Scientist: The target is a GGDEF domain-containing protein from Actinocatenispora comari.

Target sequence: MSIRHSTTTALVVVLAATGGYLLAAHHHAADTARWREAALHDPLTGLPNRRAVYEQLMPAHPEACIAMVDLDHLKSVNSRHGHHIGDQMIAAAGVTMRVWAQVSRAQVARLAGDEFLVVLPDATDAATAQRQIDDLLDWLSQPIQIDAAELAMSATAGISTRTGSDEQDRARAGLALRSAKRRRGIALIYDADRDGSPAPDGARPAVRSREMPSSPNAVTPHTGRAR

Starting binder, the first parent sequence: RRRRRRLRAEARAEFFGLLDVLDDIIQYFFDALNALISESDDDDDADEARRRRRRILQEARQIQIPIVLAFQDSTDRRLERAR

A model of the two together, with the target as the first chain:
């Protein structure tokens, strides 16, 4: 462990926390906007959350291709290194995705755990979406430094064009993602012959991975319970 | 328990403020590079734009990941002490 590295990290943390606190205090006139920000953003990564996807990101871009992205092997990381390291890997992926989205004119959200959704306003066709998501996965494959260790990462994705139903579009991306997980580290465009068809609205069977949370967070009005 | 909920809310606000500043810095450099490219009148600028976008992302990752991870570690320690 480097003493210089730990001291530099501590200083950066103090400066960043102080700056963020002062900025938050000066935004008191925008308390309503801050309240909405907390309700629509993930606290670990700062990315838009599942509610933001359903209410804002996909509705605002009805022709934009989407991708469902999973970080590979995060369960193994949690089991081997603990949830703290797993959370740090998610936070680091979040930085990569946040900056990538800015420079690529894309939107990225964290849905749950290791699962993310990407909206690509500049990609209304599958080939363009493929190129953009391949680029994202290449960046997510770069090693990250956590503590004294350099940890490998990779991500896998499923891509869907739009059908007029946001729910069906997410389901198509999820089915393509499941197919892509047979190899991992790749992005696949949804293909009905390979992936099958999504169930109709509310019908069985489920089209998601087994590790998806049992209750979607669709009914939570906001995160601001005071007690 | 009420103290931990308040600390968590304060830390979240500080985090979002930090990310806003980091995003503004990236946007500034991205806008500045795009302005330079637009002034060149050179149609070969597509390759240069791709290289500059890669550079911005590479540098931003290298700078921001340690900052974000250190912030999250500090937040975790604050919340553990309030247990």
């Amino acid at each position: 462990m480097s003493i210089r590295h730990s001291t530099t990290t501590a200083l950066v943390v103090v400066l960043a926390a102080t700056g963020g606190y002062l900025l938050a205090a000066h935004h008191h006139a925008a308390d309503t906007a801050r309240w909405r920000e907390a309700a629509l953003h993930d606290p670990l990564t700062g990315l838009p959350n599942r509610r933001a996807v359903y209410e804002q990101l996909m509705p605002a871009h009805p022709e934009a291709c989407i991708a469902m992205v999973d970080l590979d092997h995060l369960k193994s990381v949690n089991s081997r290194h603990g949830h703290h390291i797993g959370d740090q890997m998610i936070a680091a992926a979040g930085v990569t995705m946040r900056v990538w989205a800015q420079v690529s004119r894309a939107q990225v959200a964290r849905l749950a755990g290791d699962e993310f959704l990407v909206v690509l306003p500049d990609a209304t066709d599958a080939a363009t979406a493929q190129r953009q998501i391949d680029d994202l996965l290449d960046w997510l494959s770069q090693p990250i430094q956590i503590d004294a260790a350099e940890l490998a990462m990779s991500a896998t994705a499923g891509i869907s064009t739009r059908t007029g139903s946001d729910e069906q579009d997410r389901a198509r991306a999820g089915l393509a993602l499941r197919s892509a997980k047979r190899r991992r580290g790749i992005a696949l465009i949804y293909d009905a012959d390979r992936d099958g068809s999504p169930a109709p609205d509310g019908a069985r069977p489920a089209v998601r991975s087994r590790e998806m949370p049992s209750s979607p967070n669709a009914v939570t009005p906001h995160t601001g319970r005071a007690r | 328990r009420r103290r931990r909920r308040r600390l968590r809310a304060e830390a979240r606000a500080e985090f979002f403020g930090l990310l806003d500043v980091l995003d503004d810095i990236i946007q500034y450099f991205f806008d500045a590079l795009n302005a330079l490219i637009s002034e060149s009148d050179d149609d070969d600028d597509a390759d240069e734009a791709r290289r500059r976008r890669r550079r911005i992302l590479q540098e931003a990752r290298q700078i921001q990941i340690p900052i974000v991870l250190a912030f999250q570690d500090s937040t975790d320690r604050r919340l553990e002490r309030a247990r």

Every structure and every effect on binding discussed here is a computer prediction; nothing has been measured.

Scientist: Trial 1 joins phenylalanine 15 to tyrosine with leucine 19 to asparagine. Would the pair help or hurt the interaction with the target?

Colleague: Hurt, and by a large margin in the predictions. Both residues sit on the binder's first helix. In the parent sequence, Phe15 lies against Pro43, Leu44 and Thr45 in a target loop, and Leu19 rests on the target's Gly46 and Arg98. The variant has no trustworthy predicted pose, so its new contacts can't be read. Both substitutions add polarity to greasy side chains, which may be the trouble, but the trial can't divide the blame. The parent sequence stays.

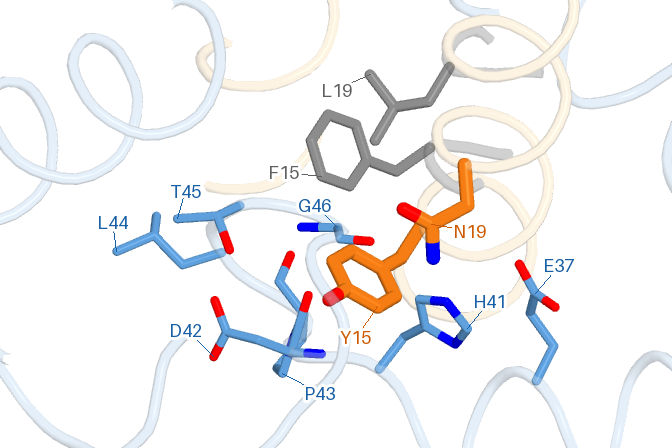
Phenylalanine 15 to tyrosine and leucine 19 to asparagine, laid onto the earlier design's pose near the target's Pro43, Leu44, Thr45 and Gly46, with the old side chains gray, the new ones orange and the target's residues blue. Only one of the repeated predictions is pictured each time, with dashes for its possible hydrogen bonds; a bond that most other predictions lack is treated as absent in the text.

Scientist: Trial 2 takes that same parent sequence. What happens to binding if we go with glutamate 14 to glutamine plus phenylalanine 16 to leucine?

Colleague: Nothing much; it's predicted to be roughly unchanged. Phe16, on the first helix, covers the target's Glu37, Ala38, His41, Pro43 and Gly46. Leu16 keeps only Ala38 and His41. Residue 14 goes from no steady contact to a faint touch on the target's His26. The pose also shifts, with the binder's Phe15 gaining Gly46 and losing Leu44. Leucine is smaller but still greasy, which may be why the loss is tolerated. The pair isn't carried forward.

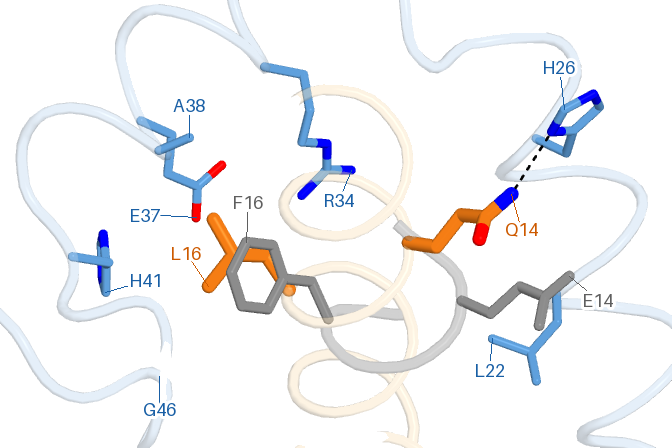
Phenylalanine 16 to leucine and glutamate 14 to glutamine, with the target's His26, Glu37, Ala38, His41 and Gly46 among the residues drawn.

Scientist: Trial 3 is glutamate 14 to glutamine again, now with aspartate 76 to arginine. Is that harmful or helpful?

Colleague: Neither, apparently; the predicted binding is about the same. Gln14 has no steady target contact this time. Residue 76 is on the second helix, where Asp76 only grazes the target's His84, while Arg76 packs against it and hydrogen-bonds to it. The pose shifts too: the binder's Ala13 reaches the target's Arg34, and Leu69 picks up Ala91 and a hydrogen bond from its own backbone to Gln88. The contacts don't show why these additions bring no gain. The parent sequence is kept.

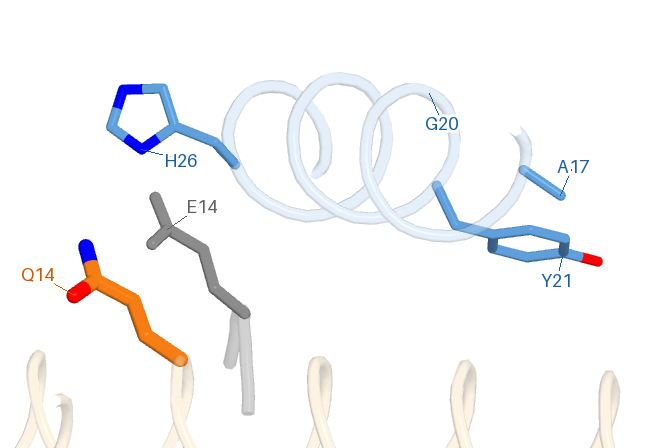
Glutamate 14 to glutamine, with the target's Ala17, Gly20, Tyr21 and His26 drawn.

Scientist: Trial 4 is a single substitution, arginine 54 to threonine. Which direction does the affinity for the target move?

Colleague: Nowhere, by the prediction; it stays put. Arg54 is on the second helix and lies against the target's Trp139. Thr54, though shorter and uncharged, still touches that tryptophan. That suggests the long charged side chain isn't essential here. The pose shifts a little, bringing the binder's Ala13 onto the target's His28. Arg54 remains in the parent sequence.

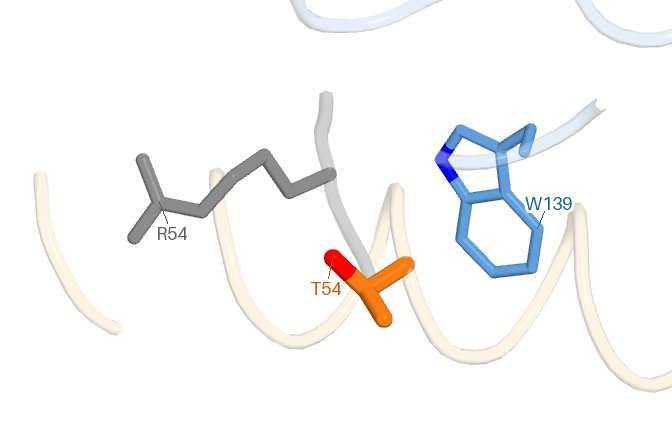
Arginine 54 to threonine beside the target's Trp139.

Scientist: Trial 5 pairs leucine 69 to valine with glutamine 72 to tyrosine. Would that help or hurt the interaction with the target?

Colleague: Hurt, with a large predicted loss. Both positions are on the second helix. Leu69 packs on the target's Gln88, and the side chain of Gln72 hydrogen-bonds to the backbone of the target's Leu44. The variant's pose is too uncertain to tell what replaces those contacts. Tyrosine is much bulkier than glutamine and may not fit in its place, but with two substitutions that is only a suspicion. Neither is kept.

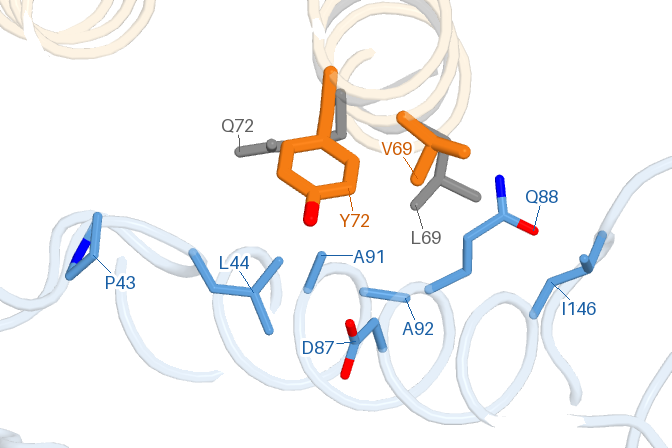
Glutamine 72 to tyrosine and leucine 69 to valine, laid onto the earlier design's pose, with the target's Leu44, Gln88, Ala91 and Ala92 among the residues drawn.

Scientist: For trial 6, what happens to binding if we go with arginine 5 to phenylalanine and leucine 19 to phenylalanine?

Colleague: It gets much weaker, according to the prediction. Residue 5 has no steady target contact before or after. Phe19 keeps Leu19's hold on the target's Gly46 and Arg98, adds Thr45, and gains a hydrogen bond from its backbone to Arg98. Elsewhere, the binder's Arg12 hydrogen-bonds to the backbone of Ala38 and Leu57 reaches Val103, but Gln27 loses its hydrogen bond to Gln102. So contacts are mostly gained, and they don't explain the drop. Phenylalanine's extra bulk could carry a cost, though the trial doesn't isolate it. The parent sequence stands.

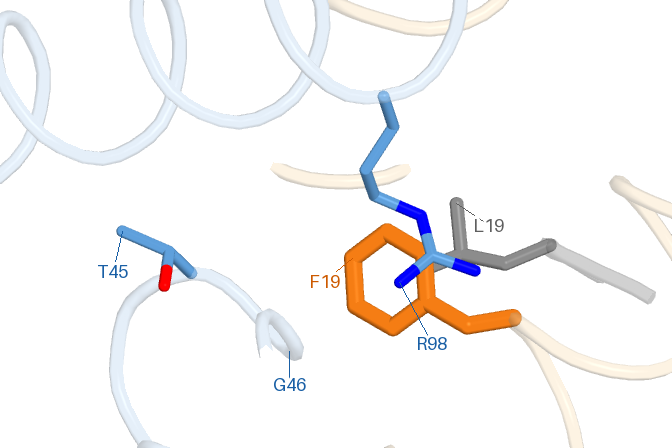
Leucine 19 to phenylalanine, with the target's Thr45, Gly46 and Arg98 drawn.

Scientist: Trial 7 is isoleucine 65 to threonine, alone. Is it harmful or helpful?

Colleague: Harmful, apparently, and the predicted loss is large. Ile65 faces the target from the second helix, packed on Ala92 and Val95, two greasy residues of a target helix. No reliable pose comes out for the threonine variant. Threonine puts a polar hydroxyl where isoleucine is purely greasy, which probably suits this patch badly. As the only substitution, it accounts for the whole effect. Ile65 stays.

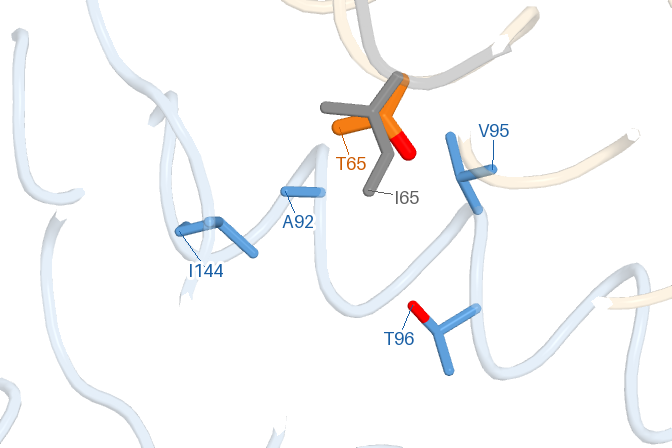
Isoleucine 65 to threonine, laid onto the earlier design's pose, with the target's Ala92, Val95, Thr96 and Ile144 drawn.

Scientist: Trial 8 combines leucine 19 to tyrosine with leucine 57 to methionine. Which direction does the affinity for the target move?

Colleague: Downward, and far, in the predictions. Tyr19 still packs on the target's Gly46 and Arg98 and adds Thr45, a side-chain hydrogen bond to the backbone of Leu44, and a backbone hydrogen bond to Arg98. On the second helix, Leu57 touches Val99, Trp100 and Trp139; Met57 keeps Val99, gains Val103 and loses both tryptophans. The shifted pose also costs Phe15 its contacts with Leu44 and Thr45, and Gln64 its hydrogen bond to Arg98. Those losses may outweigh the gains, but the two substitutions can't be separated. Neither is carried forward.

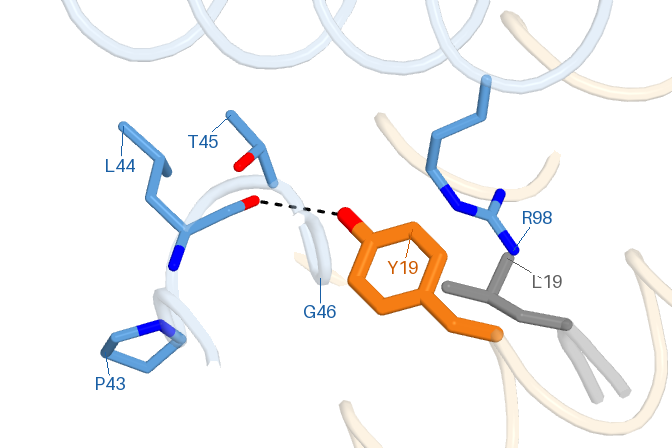
Leucine 19 to tyrosine, with the target's Pro43, Leu44, Thr45, Gly46 and Arg98 drawn.

Scientist: Trial 9 puts phenylalanine 15 to serine together with glutamine 58 to tyrosine. Help or hurt?

Colleague: Hurt, again by a large predicted margin. Phe15 fills the spot against the target's Pro43, Leu44 and Thr45, and Gln58, on the second helix, packs on Trp139. The variant's pose can't be trusted, so the replacements' contacts are unknown. Serine is small and polar, and likely gives up most of phenylalanine's greasy surface. Tyr58 could contribute as well. The parent sequence is unchanged.

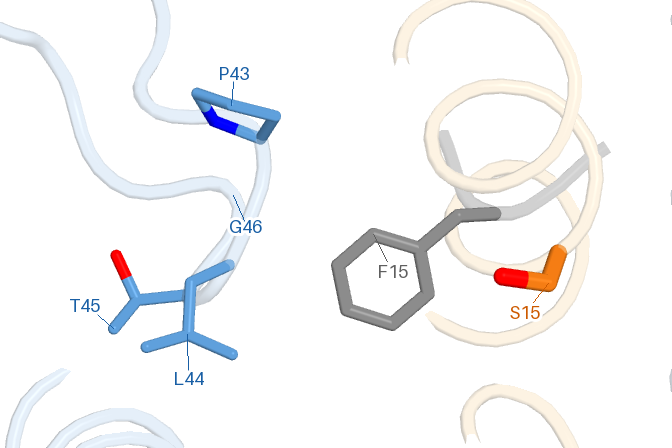
Phenylalanine 15 to serine, laid onto the earlier design's pose, with the target's Pro43, Leu44, Thr45 and Gly46 drawn.

Scientist: Trial 10 is phenylalanine 30 to valine. What happens to binding with that one?

Colleague: It improves, the model predicts. Residue 30 is near the end of the first helix, and both side chains pack on the target's Val103. Around it the pose shifts: Leu19's backbone now hydrogen-bonds to Arg98, Ile26 reaches Val99, and Leu57 trades Val99, Trp100 and Trp139 for Val103. The smaller valine may let the helices settle better while staying greasy, but the contacts don't prove that. Val30 is carried forward in a new parent sequence.

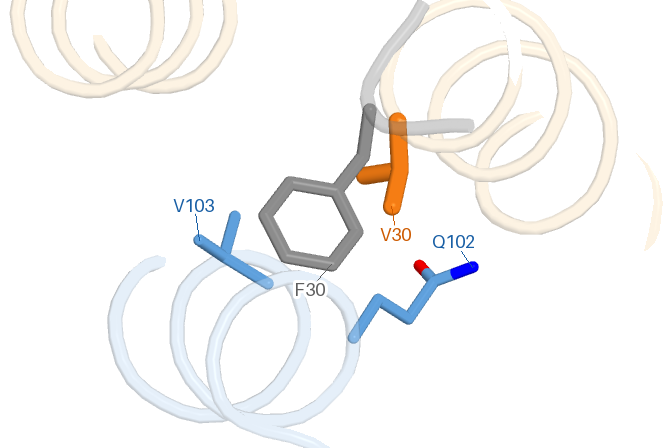
Phenylalanine 30 to valine, with the old binder laid onto the new pose and the target's Gln102 and Val103 drawn.

Scientist: Trial 11 builds on the Val30 parent sequence, with alanine 9 to aspartate and arginine 54 to lysine. Harmful or helpful?

Colleague: Neither, apparently; predicted binding hardly changes. Asp9, on the first helix, just brushes the target's Arg34, where Ala9 had no steady contact. In this parent sequence Arg54 forms salt bridges with the target's Asp135 and Asp138 and packs on Trp139. Lys54 keeps only the tryptophan. Leu57 returns to Val99, Trp100 and Trp139 but leaves Val103, while the Leu19 backbone hydrogen bond and the Ile26 contact with Val99 disappear. Losing the salt bridges seems affordable, at least in this combination. The pair is dropped.

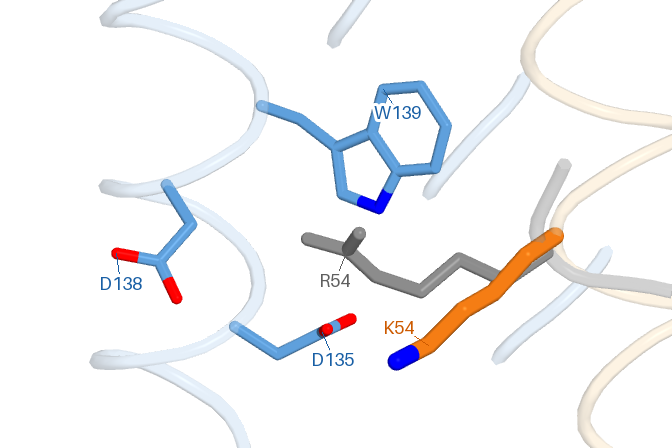
Arginine 54 to lysine, with the target's Asp135, Asp138 and Trp139 drawn.

Scientist: Trial 12 is valine 68 to serine. Which direction does the affinity move?

Colleague: Downward, with a large predicted loss. Val68, on the second helix, packs on the target's Val95. With serine, no dependable pose is predicted. A greasy side chain facing a greasy one has become a small polar one, which is the likely problem. It's a lone substitution, so the effect is its own. Val68 stays.

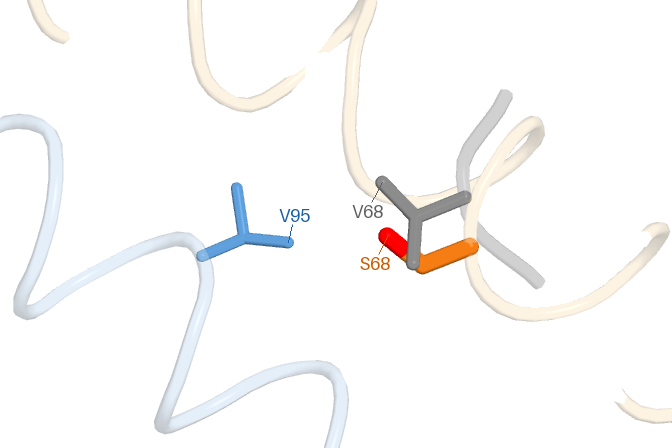
Valine 68 to serine, laid onto the earlier design's pose beside the target's Val95.

Scientist: Trial 13 joins phenylalanine 29 to tyrosine with leucine 69 to valine. Would that help or hurt?

Colleague: Neither, really; the prediction is about level. Tyr29, on the first helix, packs on the target's Ala10, where Phe29 had no steady contact. Val69 still packs on Gln88, as Leu69 does. There are small gains elsewhere, including a hydrogen bond from Arg53 to Ser104, against the loss of Leu19's backbone hydrogen bond to Arg98. Valine is still greasy, so it may serve well enough at 69. That makes Tyr72 the stronger suspect in trial 5, though the parent sequence has changed since then. Phe29 and Leu69 are retained.

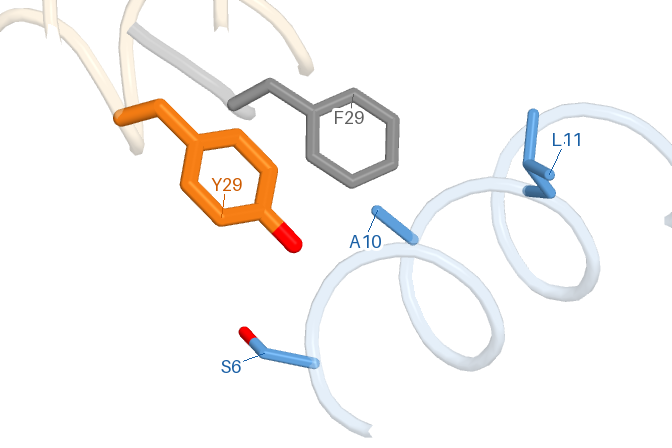
Phenylalanine 29 to tyrosine, with the target's Ser6, Ala10 and Leu11 drawn.

Scientist: In trial 14, what happens to binding if we go with glutamine 58 to leucine and proline 66 to glutamate?

Colleague: It improves, by the prediction. Both are on the second helix. Gln58 packs on the target's Trp139; Leu58 does too, and adds Gln142. Residue 66 has no steady target contact either way. Nearby, Gln62 gains Ile144 and Gln145, including a hydrogen bond to the backbone of Gln145. In exchange, Arg54 loses its salt bridge with Asp135, and Arg61 loses Thr96's hydrogen bond and Trp139. Greasy leucine plausibly suits the tryptophan better, but the credit belongs to the pair. Leu58 and Glu66 join Val30 in the parent sequence.

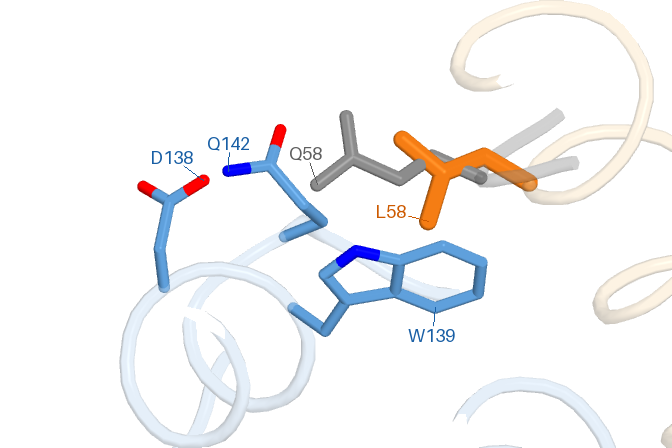
Glutamine 58 to leucine, with the target's Asp138, Trp139 and Gln142 drawn.

Scientist: Trial 15 is valine 21 to isoleucine, on that updated parent sequence. Harmful or helpful?

Colleague: Neither, apparently; predicted binding is about the same. Val21, on the first helix, packs on the target's Tyr21. Ile21 swaps that for Leu22, Leu23 and His26, and the binder's Ala13 gains Arg34. The two side chains are alike in being greasy and differ little in size, which fits a level result. Val21 stays.

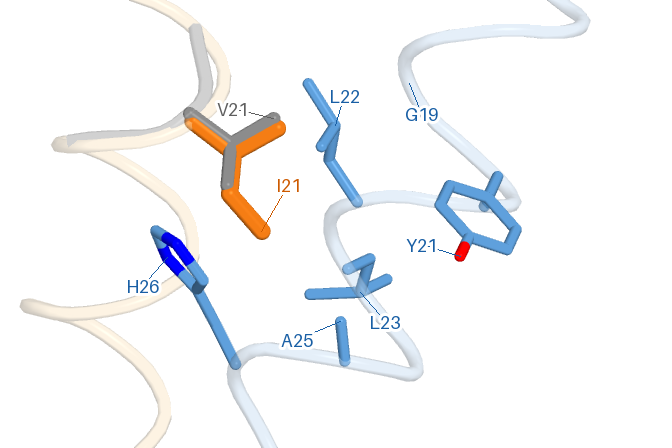
Valine 21 to isoleucine, with the target's Tyr21, Leu22, Leu23 and His26 among the residues drawn.

Scientist: Trial 16 is phenylalanine 16 to glutamate with aspartate 20 to glutamate. Which way does the affinity go?

Colleague: Nowhere, on the predictions; it holds level. Phe16 packs on the target's Glu37, Ala38, His41, Pro43 and Gly46, while Glu16 only skims Ala38 and His41. Asp20 sits unfavorably near Glu37, a like charge, and Glu20 has no steady contact. Arg12 gains a side-chain hydrogen bond to the backbone of His41. Relief of that repulsion might offset some lost packing, but this is uncertain. Neither substitution is adopted.

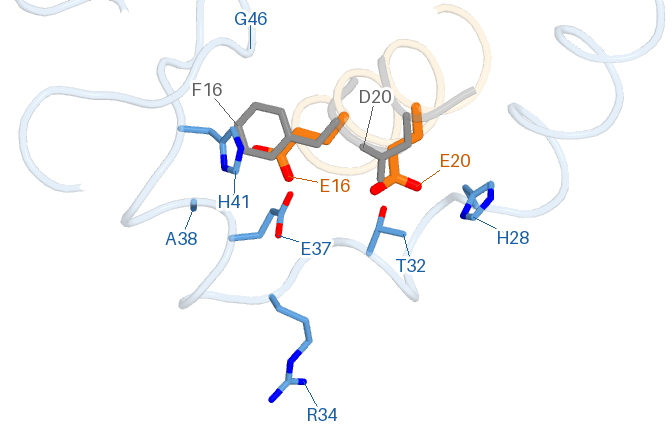
Phenylalanine 16 to glutamate and aspartate 20 to glutamate, with the target's Glu37, Ala38, His41 and Gly46 among the residues drawn.

Scientist: So which sequence ends up best?

Colleague: The parent sequence from trial 14, with Val30, Leu58 and Glu66. It is predicted to bind better than the starting binder, through a confidently modelled interface.

Final sequence: RRRRRRLRAEARAEFFGLLDVLDDIIQYFVDALNALISESDDDDDADEARRRRRRILLEARQIQIEIVLAFQDSTDRRLERAR

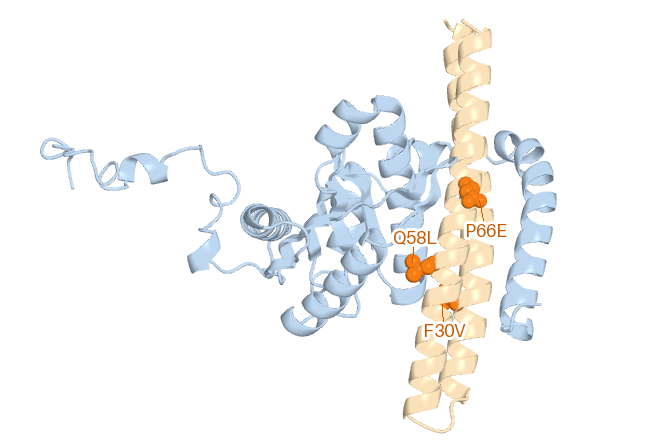
The whole final complex, with the target pale blue, the binder pale orange, and the side chains that differ from the start shown as orange spheres.

Scientist: What does this target want from a binder?

Colleague: The predictions favor two helices with greasy side chains at the center. The clearest needs are on the second helix: Ile65 against the target's Ala92 and Val95, and Val68 against Val95. A single polar replacement at either is costly. At 69, valine looks tolerable in place of leucine.

On the first helix, keep Phe15 against the 43 to 45 loop and Leu19 by Gly46 and Arg98. Every trial that changes them does badly, though always alongside another substitution. Position 30 favors valine over phenylalanine beside Val103, the one gain tied to a single substitution. Leucine at 58, near Trp139, looks promising, but it was only tried with Glu66.

Gln72 is worth keeping for its hydrogen bond to Leu44's backbone, with tyrosine there a suspected problem. Positions 16, 21 and 54 appear more forgiving, even where contacts are lost. So avoid polar side chains in the greasy center, be wary of extra bulk at 19, and don't count contacts as proof: several variants gain them with no predicted benefit.